Nanobody replacements against a conserved plasmid protein from Treponema primitia

The nanobody covers a mostly helical face of this conserved plasmid protein, along with an adjoining strand. The surface mixes exposed hydrophobic side chains with charged ones, many of them acidic.

Target sequence: MGYEIRFLDSALEDVDSIIVYLSQFYPSTPQKFLDALERCTVNLKNNPVMYALYPDNPAFRRVVLSDYLVFYKVDEEKSLVEIYRILHGSRNLSQNIPEQGSQ

Starting nanobody: QVQLQESGGGLVQAGGSLRLSCAASGSISGILYTGWYRQAPGKEREFVAGISYSGSTIYADSVKGRFTISRDNDTVYLQMNSLKPEDTAVYYCAAVLLSGGDSSDLYQYWGQGTQVTVSS

Predicted starting complex, target first:
């Protein structure tokens, strides 16, 4: 009995921005990021509470994916993992976390 | 149930042009990234060009100014101009897409490849 994954529009926009940014360094870098993200989603389907709660806003859980942080919520009632944001670890996280899942 | 199909390969003289197509079919809800890769005999597969969800394009240095990637709905194109013998390879498209149905999972799919041969 596995969970379903859903990327919110904000997370899809984040992925697009990351692809464009990474392309400035090496052409293969966006693909490596996407491979890692795919592995992350496989892990979440199998164990959605695998990663720790985000201390600054425990409405979210946080996955570290190289230099990026994946923020998600688990909807146990719907057996659904909603991926909200994928942000570079150097960004101001308090301004970028979606209000819908706020405290 | 998603399939990618390349077309447009063939034999062309140096300095000529070809247009490759990569069509996605099946139950998909979105295409996040499509890339063209190539592999010459005895060499590793290398990146050629890519197009993101927003339409931003990325090119390997070896093809900048000669190749143009574009997208029209479900089909991604690679216009290859000023072809050189060193462009000879099997060209593959690969796409990162969201599957339809019960989830929006990320999956990567590869096409079968299309041969491009550039004679001098």
């Amino acid at each position: 009995m596995g969970y379903e994954i859903r990327f919110l529009d904000s997370a899809l926009e984040d992925v697009d921005s990351i692809i464009v940014y990474l392309s400035q360094f090496y052409p293969s870098t966006p693909q490596k990021f996407l491979d890692a993200l795919e592995r992350c989603t496989v892990n979440l389907k199998n164990n959605p509470v695998m990663y720790a709660l985000y201390p600054d806003n425990p409405a979210f859980r946080r996955v570290v994916l190289s230099d990026y942080l994946v923020f998600y919520k688990v909807d146990e009632e719907k057996s659904l993992v909603e991926i909200y944001r994928i942000l570079h670890g150097s960004r101001n996280l308090s301004q970028n976390i979606p209000e819908q899942g706020s405290q | 149930q998603v399939q990618l199909q390349e077309s447009g390969g063939g034999l062309v003289q140096a300095g000529g042009s070809l247009r490759l197509s990569c069509a996605a079919s099946g139950s998909i809800s979105g295409i996040l990234y499509t890339g063209w890769y190539r592999q010459a005999p005895g060499k590793e597969r290398e990146f050629v060009a890519g197009i993101s969800y927003s339409g931003s394009t990325i090119y390997a240095d070896s093809v900048k100014g000669r190749f143009t990637i574009s997208r029209d709905n479900d089909t991604v194109y690679l216009q290859m101009n000023s072809l050189k013998p060193e462009d000879t390879a099997v060209y593959y498209c690969a796409a990162v897409l969201l599957s339809g149905g019960d989830s929006s999972d990320l999956y990567q799919y590869w096409g079968q490849g299309t041969q491009v041969t550039v004679s001098s």

All structures and outcomes here are computed predictions, not measurements. Numbering runs sequentially along each chain, with no antibody scheme. Each variant makes replacements in the parent sequence, the best nanobody so far, and is compared with it.

1. In CDR3, the binder's Leu106 rests against the target's Phe7 and Leu37. What comes of changing leucine 106 to glycine? Result: The variant ranks far worse, and no reliable binding pose emerges. Losing the side chain probably leaves this hydrophobic patch unfilled and loosens the loop.

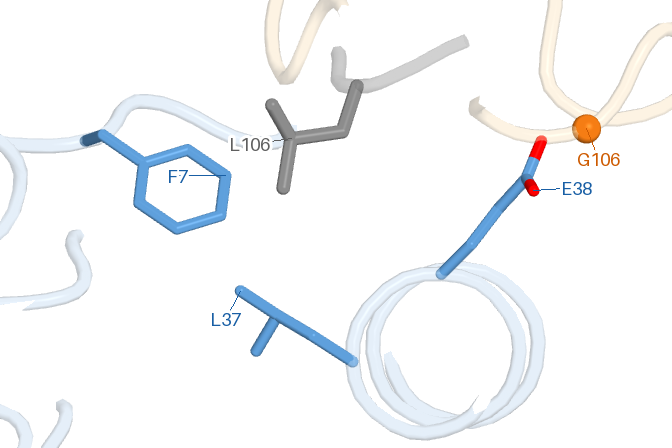
Leucine 106 to glycine near target Phe7, Leu37 and Glu38, with the old side chain gray, the new residue orange and target residues blue. Here and below, any dashes link polar atoms that lie close in one sampled model; the text counts only contacts that most of the models share.

2. The binder's Ser104, also in CDR3, hydrogen bonds to the backbone of the target's Ile5 and Phe7. How does serine 104 to tyrosine fare? Result: It is predicted to destabilize the complex. The ring packs against target Phe7, but the hydrogen bonds disappear, suggesting that a small polar residue suits this strand better.

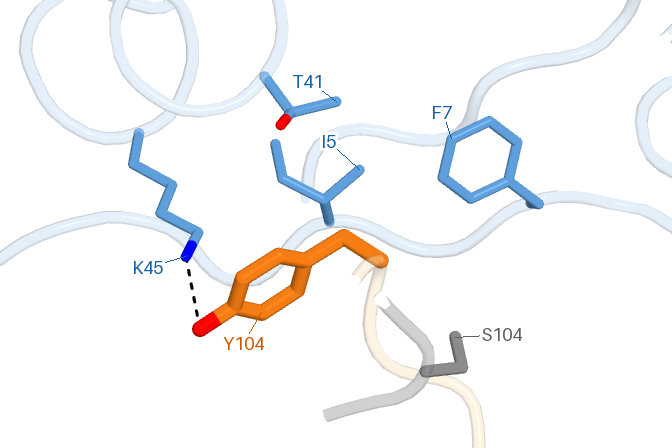
Serine 104 to tyrosine, with target Ile5, Phe7, Thr41 and Lys45.

3. In CDR2, Ser52 hydrogen bonds to target Asp16 and Ile58 contacts target Ser23. What if serine 52 to threonine and isoleucine 58 to tyrosine accompany serine 104 to tyrosine at the strand? Result: The combination ranks worse, and its placement is uncertain. Tyr104 is unfavorable alone and may be responsible, so little can be said about the other replacements.

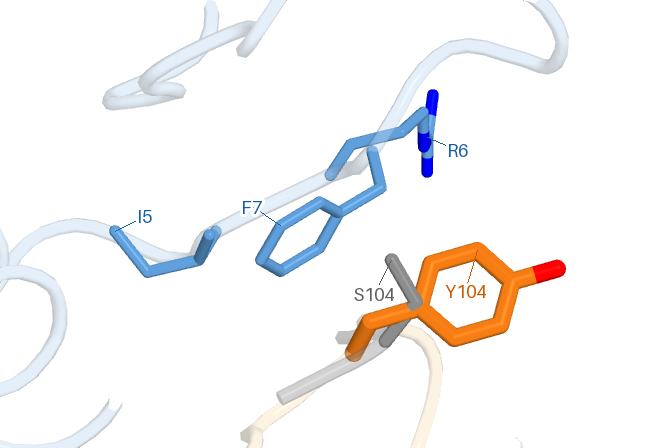
Serine 104 to tyrosine beside target Ile5, Arg6 and Phe7.

4. The binder's Ser52 and Ser54 both hydrogen bond to target Asp16, while its Asp105 touches target Ile5 and forms a salt bridge with target Lys45. What follows from serine 52 to asparagine, serine 54 to arginine and aspartate 105 to glutamate? Result: This variant ranks worse, without a dependable pose. Longer side chains may upset the polar contacts, though no single replacement can be blamed.

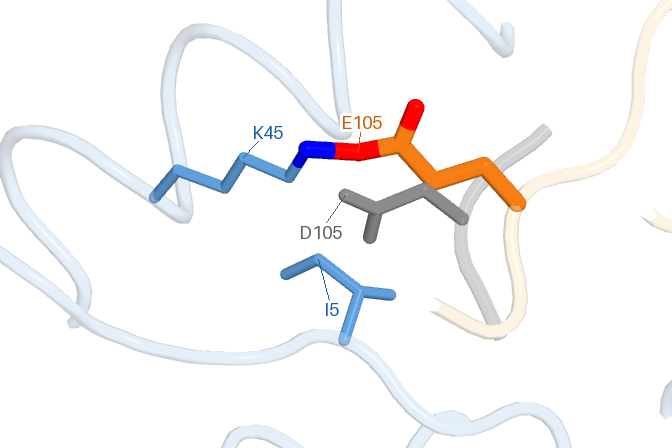
Aspartate 105 to glutamate, with target Ile5 and Lys45.

5. What does leucine 106 to phenylalanine do where the binder meets the target's Phe7 and Leu37? Result: The model predicts a less stable complex and cannot place the binder with confidence. Taken with the glycine variant, this suggests that shape matters here as well as hydrophobicity.

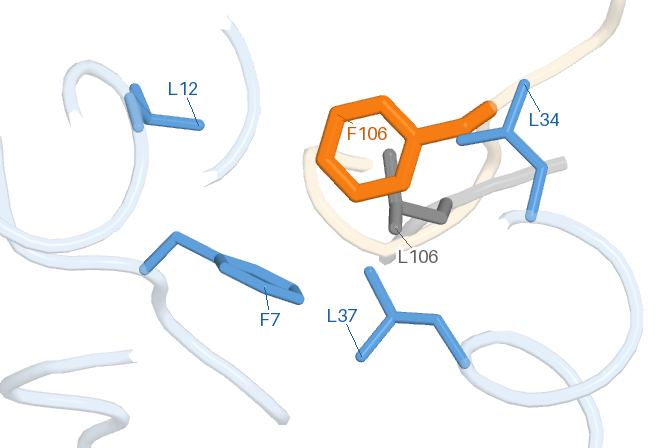
Leucine 106 to phenylalanine among target Phe7, Leu12, Leu34 and Leu37.

6. Binder Ile58 lies against target Ser23. In CDR3, Ser103 grazes target Glu4 and Ile5, and Tyr107 grazes target Glu38 and Lys45. How do isoleucine 58 to tyrosine, serine 103 to asparagine and tyrosine 107 to lysine fare together? Result: The variant ranks better and becomes the parent sequence. Lys107 forms a salt bridge with target Glu38, Tyr58 packs on target Val20, and Asn103 stays peripheral. The pose shifts, trading the hydrogen bond from Ser52 to target Asp16 for one from the binder's Tyr33, among other changes. The new charge pair may help, but its share is unknown.

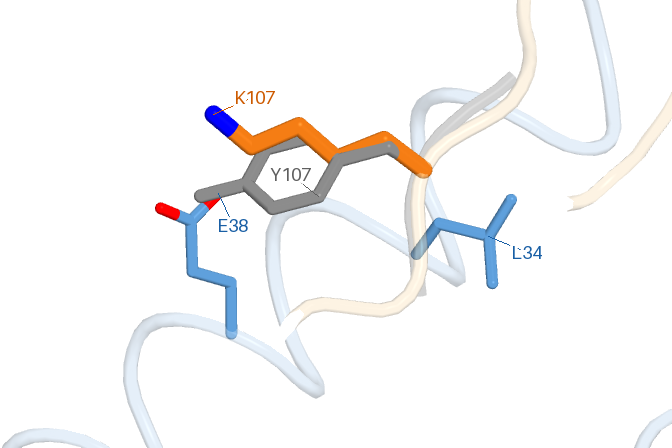
Tyrosine 107 to lysine, with target Leu34 and Glu38.

7. The binder's Leu32, in CDR1, now contacts target Leu12 and Val15, Tyr58 contacts target Val20, and Leu106 contacts target Phe7 and Val15. What about leucine 32 to glycine, tyrosine 58 to arginine and leucine 106 to isoleucine? Result: Together they rank worse. Arg58 still reaches target Val20 and Ile106 sits on target Phe7 and Leu37, but Gly32 only brushes target Asp16. Lost hydrophobic packing in CDR1 is one possible cause.

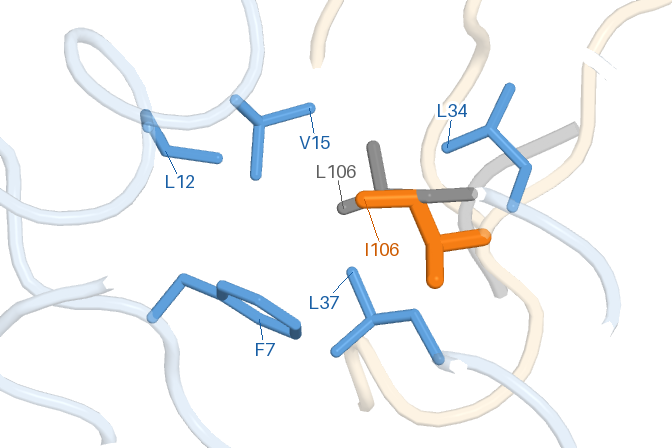
Leucine 106 to isoleucine amid target Phe7, Leu12, Val15, Leu34 and Leu37.

8. Binder Ser52 only skims target Asp16, Tyr53 hydrogen bonds to target Asp9 and Asp16, and Leu106 rests on target Phe7 and Val15. What happens with serine 52 to tyrosine, tyrosine 53 to phenylalanine and leucine 106 to tyrosine? Result: The variant ranks far worse and yields no trustworthy pose. The added rings may crowd the interface, and Phe53 lacks a hydroxyl for hydrogen bonding.

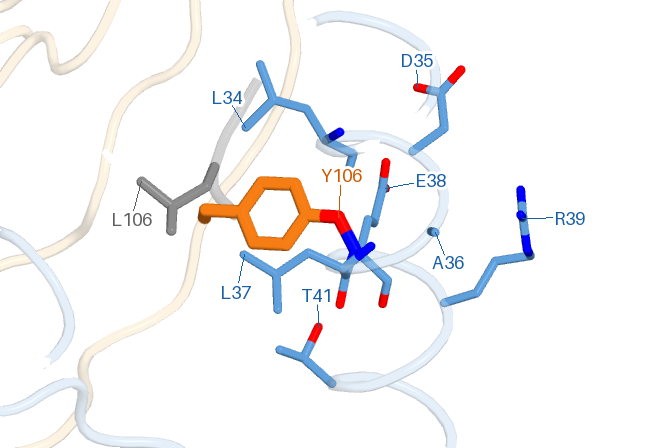
Leucine 106 to tyrosine beside the target stretch from Leu34 to Thr41.

9. The binder's Ser52 and Ser54 sit at the fringe of target Asp16, while Ser104 touches target Ile5 and hydrogen bonds to target Lys45. How do serine 52 to leucine, serine 54 to tyrosine and serine 104 to asparagine compare? Result: They are predicted to destabilize the complex. Leu52 packs on target Asp16 and Ile19, and Tyr54 adds a hydrogen bond to target Asp9, but Asn104 makes only glancing contact. In the shifted pose, binder Tyr33 and Tyr53 lose their backbone hydrogen bonds with target Asp16, which may outweigh the gains.

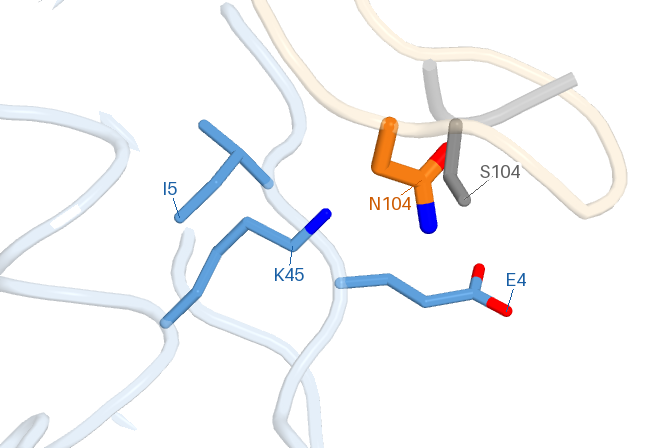
Serine 104 to asparagine, with target Glu4, Ile5 and Lys45.

10. Gly30 in CDR1 has no lasting contact, Ser52 skims target Asp16, and Gln108 in CDR3 makes a backbone hydrogen bond with target Gln31. What is the effect of glycine 30 to serine, serine 52 to threonine and glutamine 108 to lysine? Result: The set is predicted to stabilize the complex and is carried forward. Thr52 hydrogen bonds to target Asp16 and packs on target Ile19, Lys108 forms a salt bridge with target Asp35, and Ser30 grazes target Leu12. Threonine's hydroxyl and methyl seem suited to its mixed surroundings, as does lysine's charge to an acidic partner. The pose also moves, taking binder Tyr33 to target Leu34, so the credit cannot be divided.

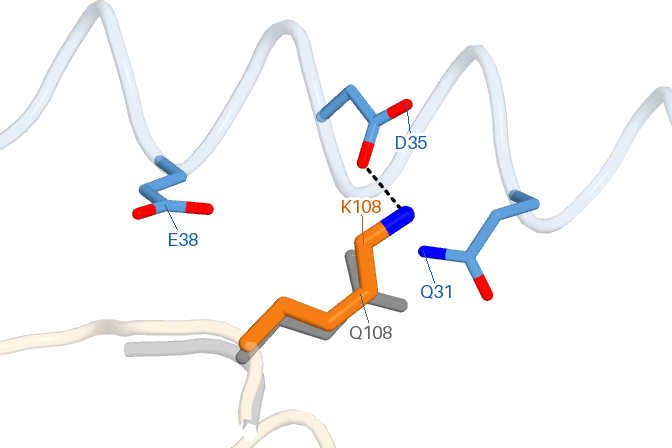
Glutamine 108 to lysine, with target Gln31, Asp35 and Glu38.

11. In CDR3, Leu98 lies on target Phe7, Asp102 has no persistent partner, and Ser104 hydrogen bonds with target Glu4 and Lys45. What do leucine 98 to methionine, aspartate 102 to arginine and serine 104 to leucine bring? Result: This variant ranks far worse. Met98 reaches target Phe7 and Leu12, Arg102 finds no partner, and Leu104 exchanges the serine's bonds for a backbone pairing with target Ile5. Losing the hydroxyl may contribute, though the contacts do not clearly explain so large a drop.

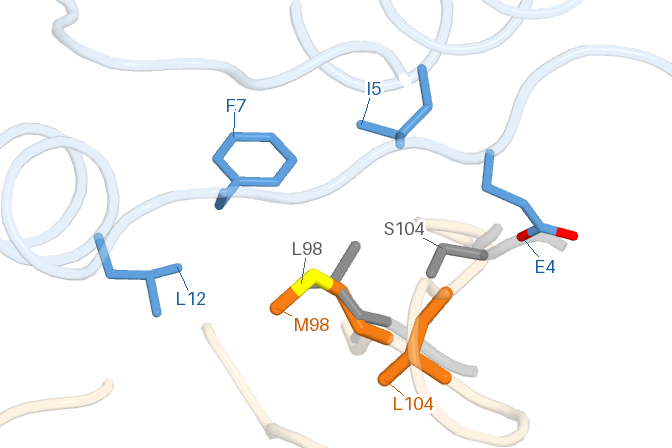
Serine 104 to leucine and leucine 98 to methionine, with target Glu4, Ile5, Phe7 and Leu12.

12. Binder Leu32 lightly touches target Leu12, Val15 and Ile19, Leu98 contacts target Phe7, and Lys108 meets target Gln31 and Asp35. What of leucine 32 to tyrosine, leucine 98 to phenylalanine and lysine 108 to arginine? Result: The complex is predicted to be much less stable, with no convincing pose. Arginine keeps the charge, so added bulk at these positions is a plausible cause.

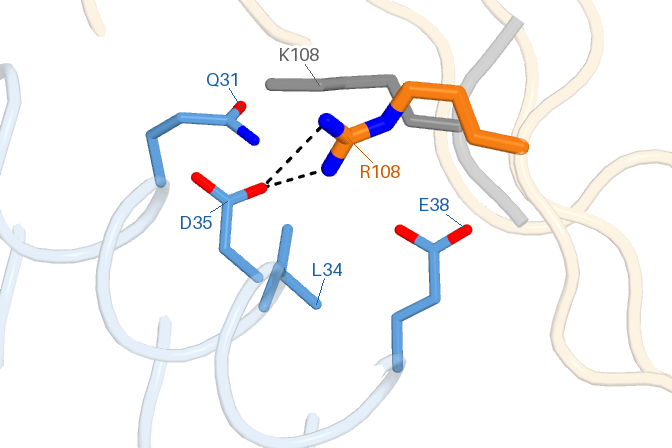
Lysine 108 to arginine near target Gln31, Leu34, Asp35 and Glu38.

13. Gly101 in CDR3 makes no regular contact with the target. What does glycine 101 to serine do? Result: The ranking is essentially unchanged, and the parent sequence stays. The serine also stays clear of the target, and a lost hydrogen bond between binder Tyr37 and target Gln31 appears to matter little.

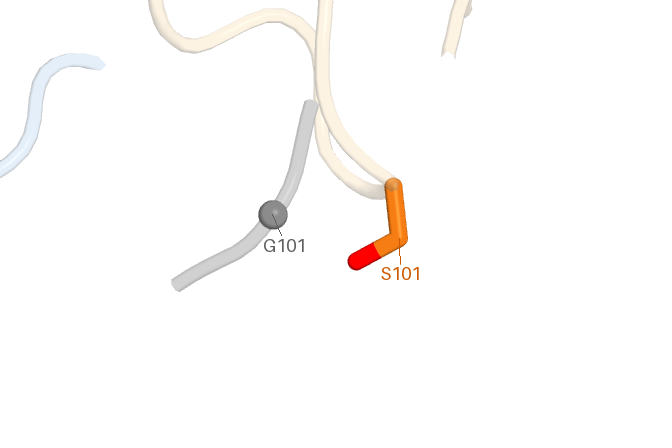
Glycine 101 to serine, with no target residue close enough to draw.

14. The binder's Ser54 again hydrogen bonds to target Asp16, including through the backbone. How does serine 54 to glutamate fare? Result: It ranks about level with the parent sequence and is not kept. Glu54 retains the backbone bond and packs on target Asp16, although it sits near the like charge of target Glu13. The backbone bond may matter more than the side chain here.

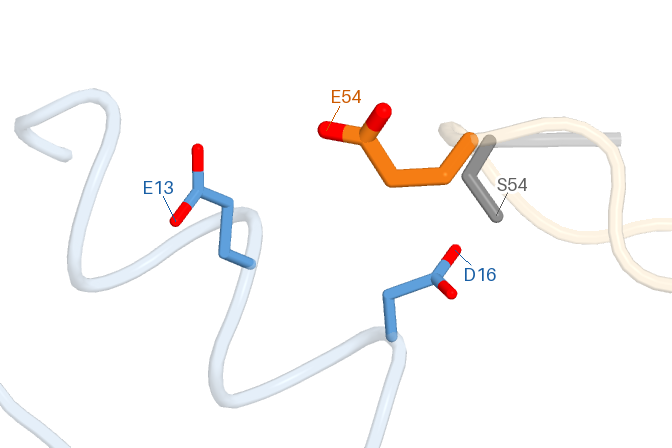
Serine 54 to glutamate, with target Glu13 and Asp16.

15. In CDR2, Tyr53 packs against target Leu12 and makes a backbone hydrogen bond with target Asp16. What comes of tyrosine 53 to arginine? Result: The variant ranks better and becomes the parent sequence. Arginine keeps the same contacts, so they do not explain the gain. Its positive charge may suit the nearby target Glu13 and Asp16, although no salt bridge appears.

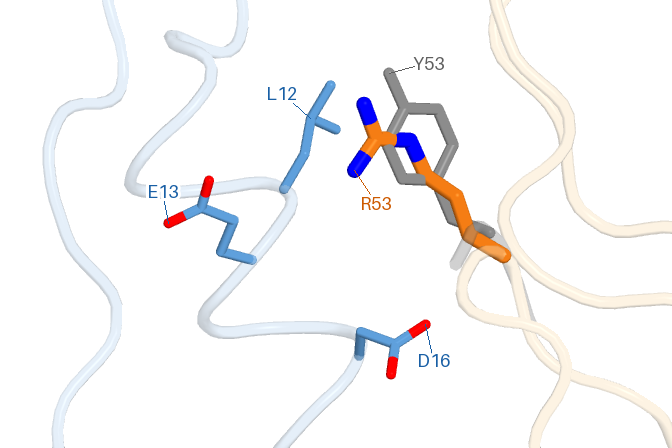
Tyrosine 53 to arginine beside target Leu12, Glu13 and Asp16.

16. The binder's Leu32 rests on target Leu12. What happens with leucine 32 to isoleucine? Result: Predicted stability hardly moves, and leucine stays. Ile32 brushes target Leu12, Val15, Ile19 and Leu34, suggesting that a similar aliphatic side chain serves about equally well.

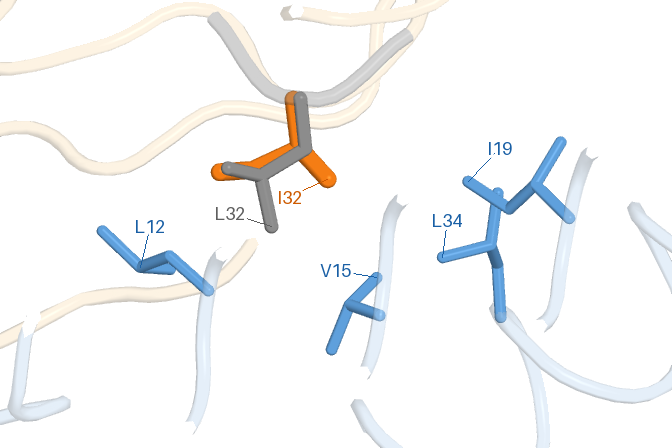
Leucine 32 to isoleucine among target Leu12, Val15, Ile19 and Leu34.

17. Binder Arg53 contacts target Leu12 and keeps the backbone bond with target Asp16. How does arginine 53 to isoleucine compare? Result: It ranks worse, so arginine remains. Ile53 preserves the backbone bond but packs on target Asp16 instead of Leu12. Shorter reach and lost positive charge probably both count against it.

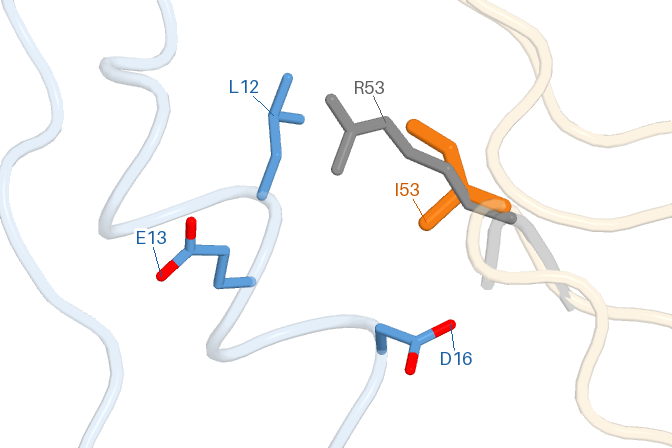
Arginine 53 to isoleucine, with target Leu12, Glu13 and Asp16.

The best design is variant 15, which ranks far better than the start and has a confidently predicted interface. Its new residues are Ser30, Thr52, Arg53, Tyr58, Asn103, Lys107 and Lys108.

Final nanobody: QVQLQESGGGLVQAGGSLRLSCAASGSISSILYTGWYRQAPGKEREFVAGITRSGSTYYADSVKGRFTISRDNDTVYLQMNSLKPEDTAVYYCAAVLLSGGDNSDLKKYWGQGTQVTVSS

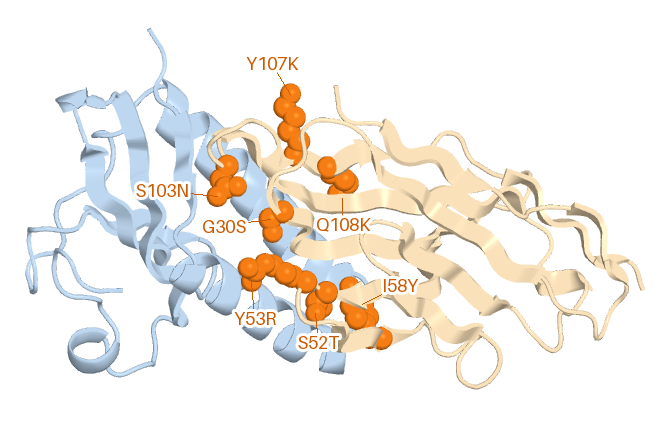
The whole final complex, with the target pale blue, the binder pale orange and side chains that differ from the start as orange spheres.

What does this target want from a binder? The predictions favor aliphatic side chains over its hydrophobic patch: leucine at binder position 106 against target Leu37, leucine at 98 against target Phe7, and leucine or isoleucine at 32 near target Leu12. The binder's Tyr33 and Val96 cover target Leu34, while its Phe47 and Tyr58 cover target Pro27 and Pro30, respectively.

Around that patch, the models favor hydrogen bonds and complementary charge. Binder Thr52, Arg53 and Ser54 hold target Asp16, Ser104 bonds to target Glu4, Asp105 pairs with target Lys45, and Lys108 pairs with target Asp35. Of the new residues, only Arg53 shows its benefit in isolation, and the salt bridge from Lys107 is not among the final contacts.

The predictions argue against glycine or an aromatic ring at binder position 106, bulk at 104 and isoleucine at 53. Bulky residues at 32, 52 and 98 also look unfavorable, though that evidence comes only from combined replacements.